The binder covered a patch of glutaredoxin-2, a mitochondrial protein from Pteriomorphia, where several helices and loops meet. A proline and a phenylalanine gave the patch a nonpolar center, with polar and charged side chains around it. All structures and outcomes here came from a structural model and remain unverified predictions.

Target sequence: MGLSSSRVPATLNHPQAKFVQQAVAQNCVVIFSKTTCPFCVQTKEIFRNLGIPYAAVELNNHPQGPEIQNYLADVTQARTVPRVFINGNCIGGASDTKTLHKSGQLLDLVGKCHNPQVEQVRS

Starting binder, a 77-residue minibinder: GLNYYEKLEVYEKIMKRLDRAAMRGASRRELRRLFREVQRILRENGIADREAIEFLKPQMPGWAEIVAALDRFLRAN

Predicted complex (target, then binder):
């Protein structure tokens, strides 16, 4: 636990740190998501419509979902979904993705990814 | 009134503020100030209080207490 009493996790010792680090290192775009969230649907549609592959981690269907969400809250300072990573960097959530999309910057960020291999991220 | 997508943008703003307040353990005074701001946002955008609470509850299950507190505030004010 440590959600409310630990604001900054020990990155190497947090149980989900290696999982998240591996997911964002292996995929250009990773969306930490919940299948029931309309903001997550909007975000996925943006990438799909641009033809940009993404890995989705559906926290509400993942056995370690709550722990992953707690880790993401500690490292990104937001517990809300979606949590969107491009090239290993958190760009924020749905509104941040929409802003980058409207300005044309989303394609620029994706274009900087290393020749990414898209995989479904699971624990 | 706002269309569905415009309402989603309003809701996302509200959710981010509630989330931040819950994460940092905001004081009772800070929460009341935030709740007054949320109420103002809802009124300015023509969103009924009940509509907003029904939307927020399933989207913020990890913060059920702050959503319940907002609900009580909106019913009382």
């Amino acid at each position: 636990m440590g959600l409310s009493s630990s604001r900054v996790p020990a990155t190497l010792n947090h149980p989900q740190a290696k999982f998240v680090q591996q997911a964002v290192a292996q995929n250009c775009v990773v969306i930490f998501s919940k299948t029931t969230c309309p903001f997550c649907v909007q975000t996925k549609e943006i990438f799909r419509n641009l033809g940009i592959p993404y890995a989705a981690v559906e926290l509400n269907n993942h056995p370690q979902g709550p722990e992953i969400q707690n880790y993401l809250a500690d490292v990104t300072q937001a517990r809300t979904v979606p949590r969107v990573f491009i090239n290993g960097n958190c760009i924020g959530g749905a509104s941040d993705t929409k802003t980058l999309h409207k300005s044309g910057q989303l394609l620029d960020l994706v274009g900087k990814c290393h020749n990414p291999q898209v995989e479904q991220v699971r624990s | 009134g706002l269309n569905y997508y415009e309402k989603l943008e309003v809701y996302e703003k509200i959710m981010k503020r509630l989330d931040r307040a819950a994460m940092r353990g905001a004081s009772r005074r800070e929460l009341r100030r935030l709740f007054r701001e949320v109420q103002r946002i809802l009124r300015e955008n023509g969103i009924a209080d009940r509509e907003a609470i029904e939307f927020l509850k399933p989207q913020m299950p990890g913060w059920a207490e702050i959503v319940a507190a907002l609900d009580r505030f909106l019913r009382a004010n």

In the starting design, binder L8, M15 and F55 gathered around target F39. Along the binder's first helix, E12 and K16 met target S95, while D19 and M23 reached the stretch from target A73 to T80. Binder W63 lay against target R79. All swaps below were made in the binder.

The first mutant combined E9->D and I66->L. E9, in the first helix, only grazed target K98, and I66, in the fourth, had no lasting contact. The mutant's predicted grip on the target was tighter than before, and it became the current lead. D9 formed a salt bridge with target K98, while L66 stayed out of the interface. The shorter acid may have placed its charge better, although the swaps were not tested separately.

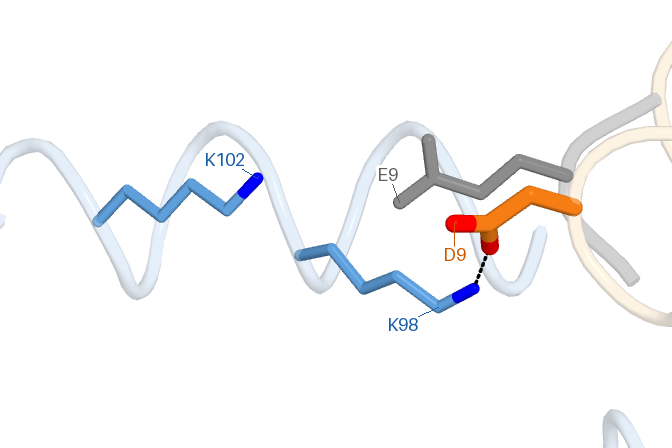
E9->D near target K98 and K102, with the old side chain in gray, the new one in orange and target residues in blue. Throughout, dashed lines are the polar contacts of just the one model drawn; a bond that most other predictions lack is treated as absent in the text.

A22->G removed a methyl group from a first-helix position that had no regular partner on the target. The model said the swap strengthened the interface, and it was carried forward. G22 had no partner either, so the contacts did not explain the gain.

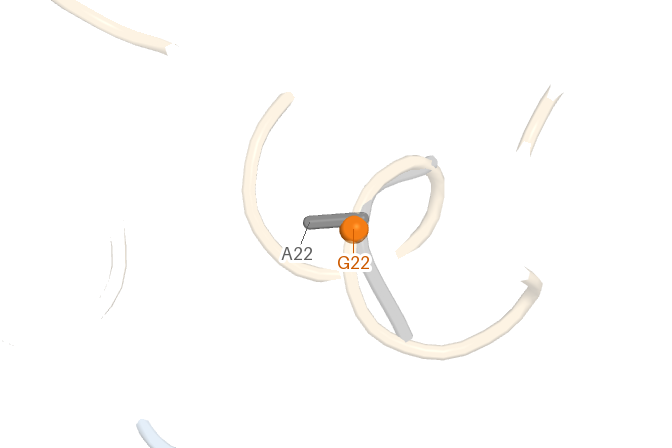
A22->G, with no target residue close enough to be drawn.

K16->P replaced a first-helix lysine that hydrogen-bonded to target S95. It was expected to weaken binding greatly, and the current lead stayed. P16 lost that bond, and a hydrogen bond that the lead made from binder Q59 to the backbone of target T36 also disappeared. Proline lacks a backbone NH, so it probably distorted the helix as well as removing a polar side chain.

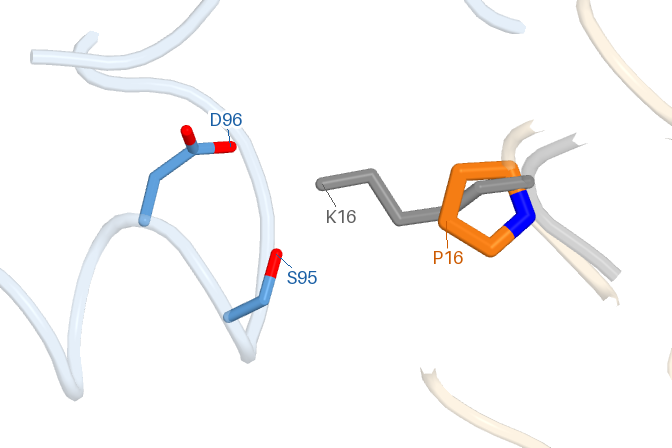
K16->P beside target S95 and D96.

E12->Y changed a first-helix glutamate that lay against target F39 and S95, hydrogen-bonded to the S95 backbone and formed a salt bridge with target K98. The prediction was that this mutant might well bind far less avidly, and it was dropped. Y12 touched target F39, A94 and S95, but its backbone partner became A94 and the salt bridge was gone. An aromatic ring apparently could not make up for the glutamate's polar contacts.

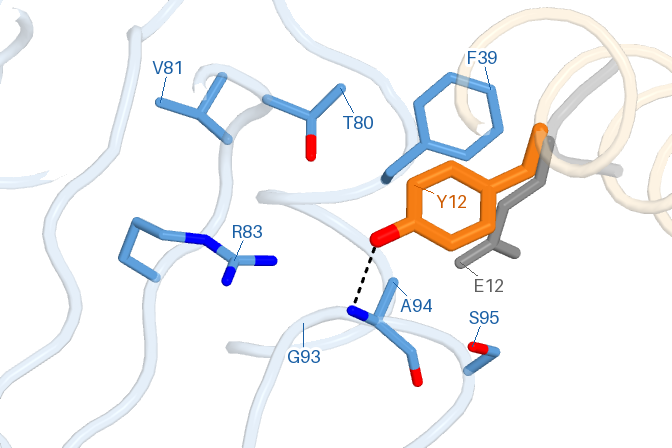
E12->Y among target residues including F39, A94 and S95.

Y4->W and L8->R were made together in the first helix. Y4 brushed target P38, and L8 rested on target P38 and F39. The modelled grip was far looser than before, and neither swap was kept. The mutant could not be placed reliably on the target. A charged arginine would plausibly suit that nonpolar spot poorly, but the bulkier tryptophan may also have contributed.

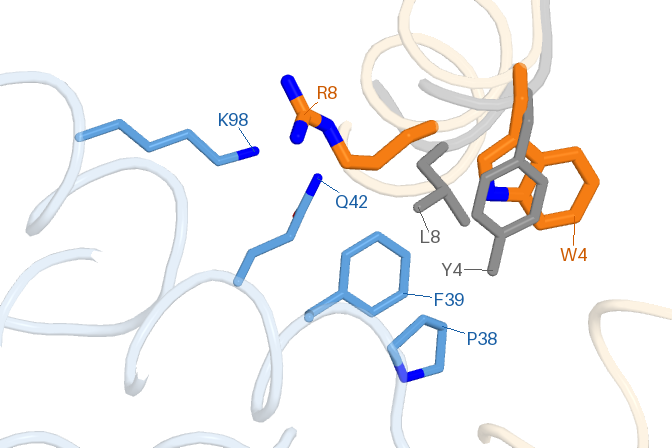
Y4->W and L8->R laid onto the earlier design's pose, near target P38, F39, Q42 and K98.

The next mutant paired E12->D with M23->I. E12 linked target F39, S95 and K98, while M23, farther along the same helix, leaned on target A73 and Q77. The model said the pair severely weakened the interface, so the current lead stood. No dependable binding arrangement emerged. Both new side chains had less reach than the old ones, but this mutant alone could not show which mattered.

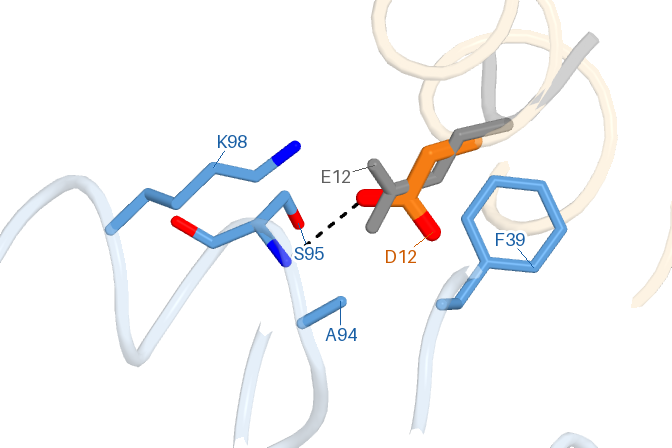
E12->D from the double mutant, with target F39, A94, S95 and K98.

E12->D was then made alone, shortening by one carbon the acid that reached target K98 and the S95 backbone. It was expected to weaken binding and was not kept. D12 still touched target F39 and hydrogen-bonded to S95, but lost the backbone bond and the salt bridge. Length therefore seemed to matter as well as charge. The loss was milder than in the double mutant, suggesting that M23->I had added to the damage there.

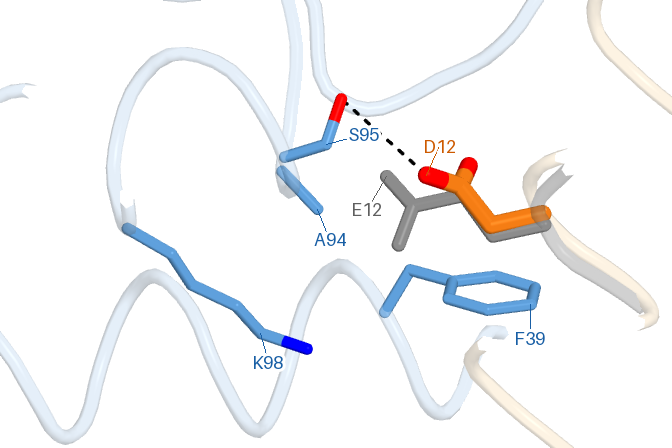
E12->D alone, with target F39, A94, S95 and K98.

F55->Y and G62->E came as a pair. F55, in the third helix, covered target P38 and F39, and G62, in a loop, just skimmed target R79. As modelled, this binder might well hold the target far less avidly, and it was set aside. E62 gained a salt bridge with target K34, a hydrogen bond to target Q69 and packing against Q69 and R79. However, Y55 kept only target F39, and binder Q59 lost its bond to target T36. The new contacts may have come at the cost of the third helix's fit, with either swap a possible cause.

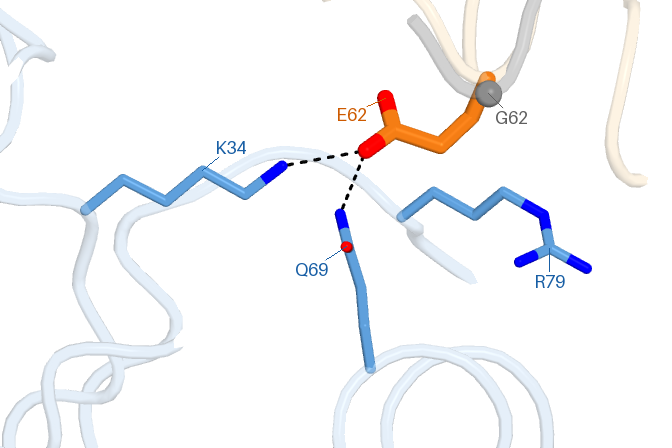
G62->E with target K34, Q69 and R79.

K16->H put a shorter, mostly neutral ring in place of the lysine bonded to target S95. The computed grip was looser than before, and the current lead was unchanged. H16 found no consistent partner. Histidine and proline both lost the bond to target S95, which suggested that the lysine's long reach was useful. Histidine cost less, perhaps because a helix accommodates it more easily.

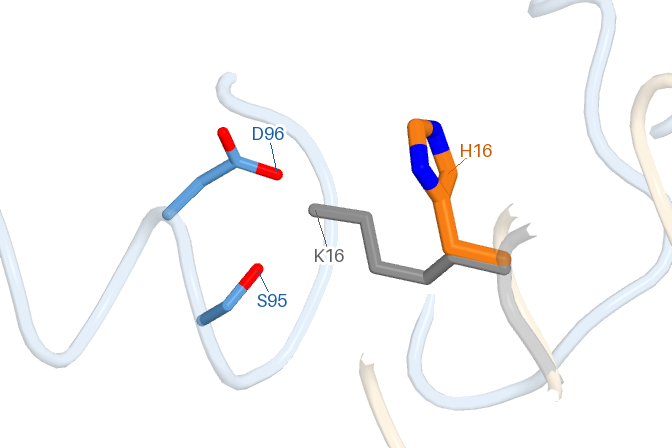
K16->H beside target S95 and D96.

L8->V shortened the leucine that sat against target P38 and F39. The model said this sharply weakened the interface, and the swap was rejected. V8 touched target F39 and Q42 but no longer P38. Binder Y5, D9 and Y11 picked up packing with target Q42, K98 and F39, respectively, while binder Q59 lost its bond to target T36. The binder appeared to have shifted around the smaller side chain, and the added contacts did not compensate.

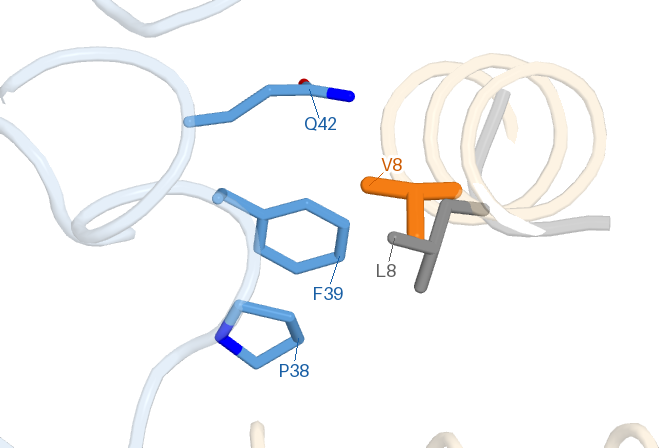
L8->V with target P38, F39 and Q42.

Another mutant joined L8->V with F55->M, changing both binder residues that lay over target P38 and F39. It was expected to weaken binding greatly and was discarded. The model could not settle on a position for it. Valine alone had already been very costly in the predictions, so the effect of trading the aromatic ring for a flexible methionine remained unclear.

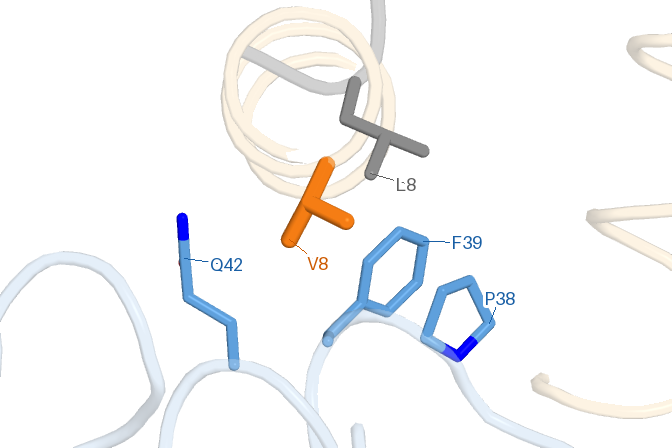
L8->V from the double mutant, with target P38, F39 and Q42.

D19->V replaced a first-helix aspartate that hydrogen-bonded to the backbone of target R79 and nestled against R79 and T80. The prediction was that the mutant might well bind far less avidly, and the current lead remained. Its placement was too uncertain for contacts to be assigned. Valine's side chain cannot form a hydrogen bond, so it probably left the backbone of that target loop without a partner.

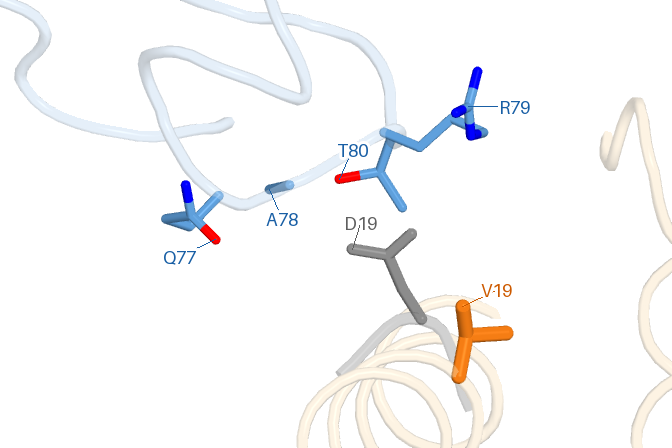
D19->V laid onto the earlier design's pose, near target Q77, A78, R79 and T80.

D19->Y and M23->G altered neighboring turns of the first helix, where D19 held the target R79 backbone and M23 met target A73 and Q77. The predicted grip was much looser than before, and the pair was dropped. Again there was no trustworthy model of the complex. Tyrosine was probably too large to reproduce the aspartate's bond, and glycine offered no side chain for packing, but their separate effects were unknown.

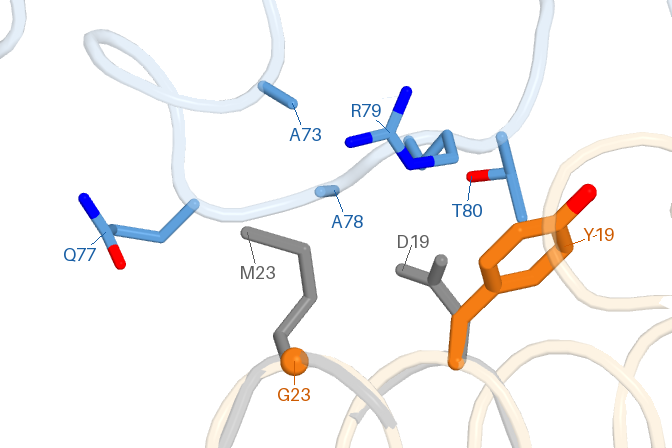
D19->Y and M23->G laid onto the earlier design's pose, near target A73, Q77, A78, R79 and T80.

K16->R was combined with F55->A. K16 had target S95 as its partner, and F55 had target P38 and F39. The model said the combination badly weakened the interface, and it went no further. How the mutant would dock was left in doubt. Arginine preserved the positive charge whereas alanine removed a whole ring, making F55->A the likelier cause, though neither swap was tried alone.

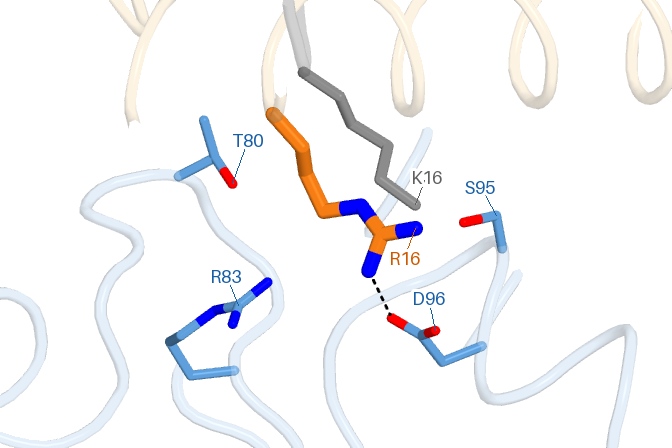
K16->R with target T80, R83, S95 and D96.

E12->Q and W63->M changed the glutamate paired with target S95 and K98, and the loop tryptophan lying along target R79. The pair was expected to weaken binding by a wide margin, so the current lead was retained. Q12 fitted against target F39, A94 and S95 without the hydrogen bond or salt bridge, and M63 lost touch with target R79. Both losses may have counted, since glutamine lacks the charge to pair with lysine and methionine lacks a flat face to stack on arginine.

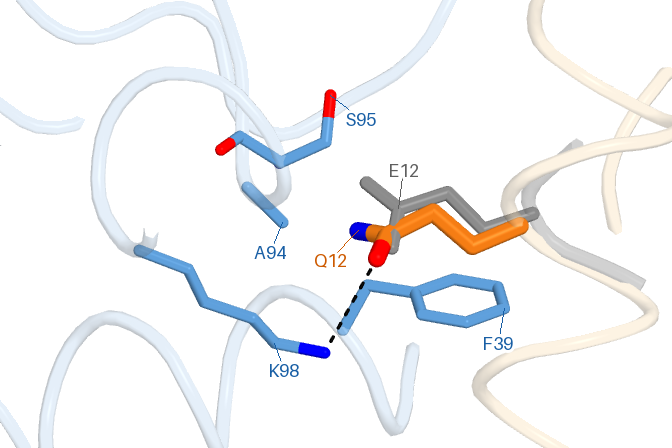
E12->Q with target F39, A94, S95 and K98.

P58->A and A68->S fell in the third and fourth helices, where neither original residue was in sustained contact with the target. By the model's account, this mutant might well bind more avidly, and it became the current lead. A58 and S68 also stayed clear of the target, so direct contacts offered no explanation. Removing a proline may have steadied the helix next to binder Q59, but the gain could be credited only to the pair.

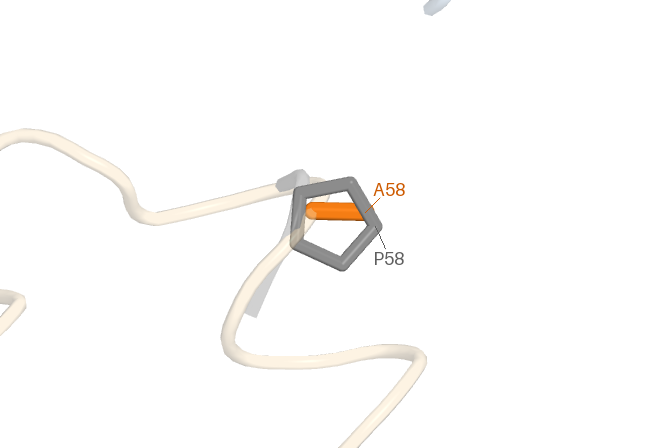
P58->A, with no target residue close enough to be drawn.

M15->Q made a polar residue of the first-helix methionine that pressed against target F39. The modelled grip was looser than before, and the swap was not adopted. Q15 lay against target T80 instead of F39. An amide was probably a poorer neighbor for the phenyl ring than methionine's nonpolar chain.

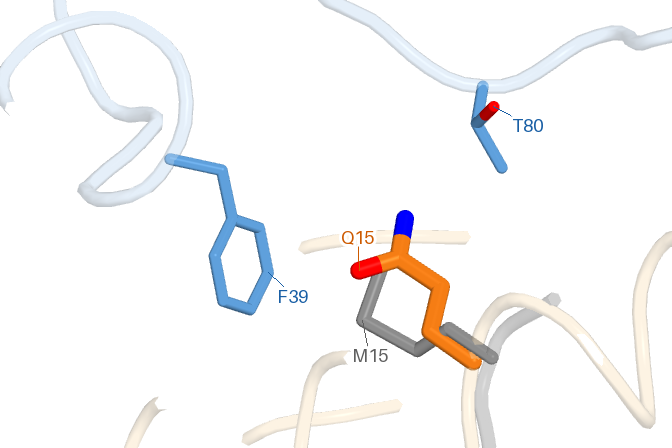
M15->Q with target F39 and T80.

The best design overall carried E9->D, A22->G, P58->A, I66->L and A68->S. It was predicted to bind far better than the start, and its interface was modelled with confidence.

Final binder: GLNYYEKLDVYEKIMKRLDRAGMRGASRRELRRLFREVQRILRENGIADREAIEFLKAQMPGWAELVSALDRFLRAN

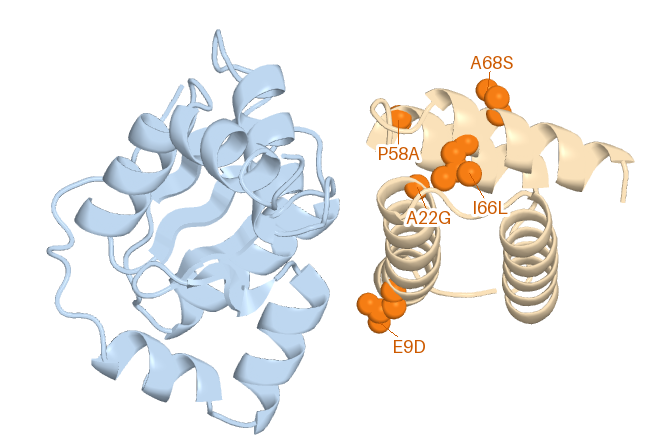
The whole final complex, with the target in pale blue, the binder in pale orange and side chains that differ from the start as orange spheres.

The predictions favored a binder that covered target P38 and F39 with sizeable nonpolar side chains: leucine at binder position 8, methionine at 15 and phenylalanine at 55. Around that center, they favored binder E12 reaching target K98 and the S95 backbone, K16 meeting target S95 and D96, and D19 holding the target R79 backbone. The final interface also had binder D9 paired with target K98, Q59 bonded to the target T36 backbone, M23 against target A73 and Q77, and W63 against target R79. Support for D9, M23, F55 and W63 came from combined swaps and was less certain.

The predictions argued against shrinking L8, making M15 polar, shortening or neutralizing E12, putting proline or histidine at 16, or replacing D19 with a nonpolar residue. New contacts did not rescue mutants that lost established ones. The predicted gains all preserved the central side chains and came from swaps at the rim of the interface or outside it.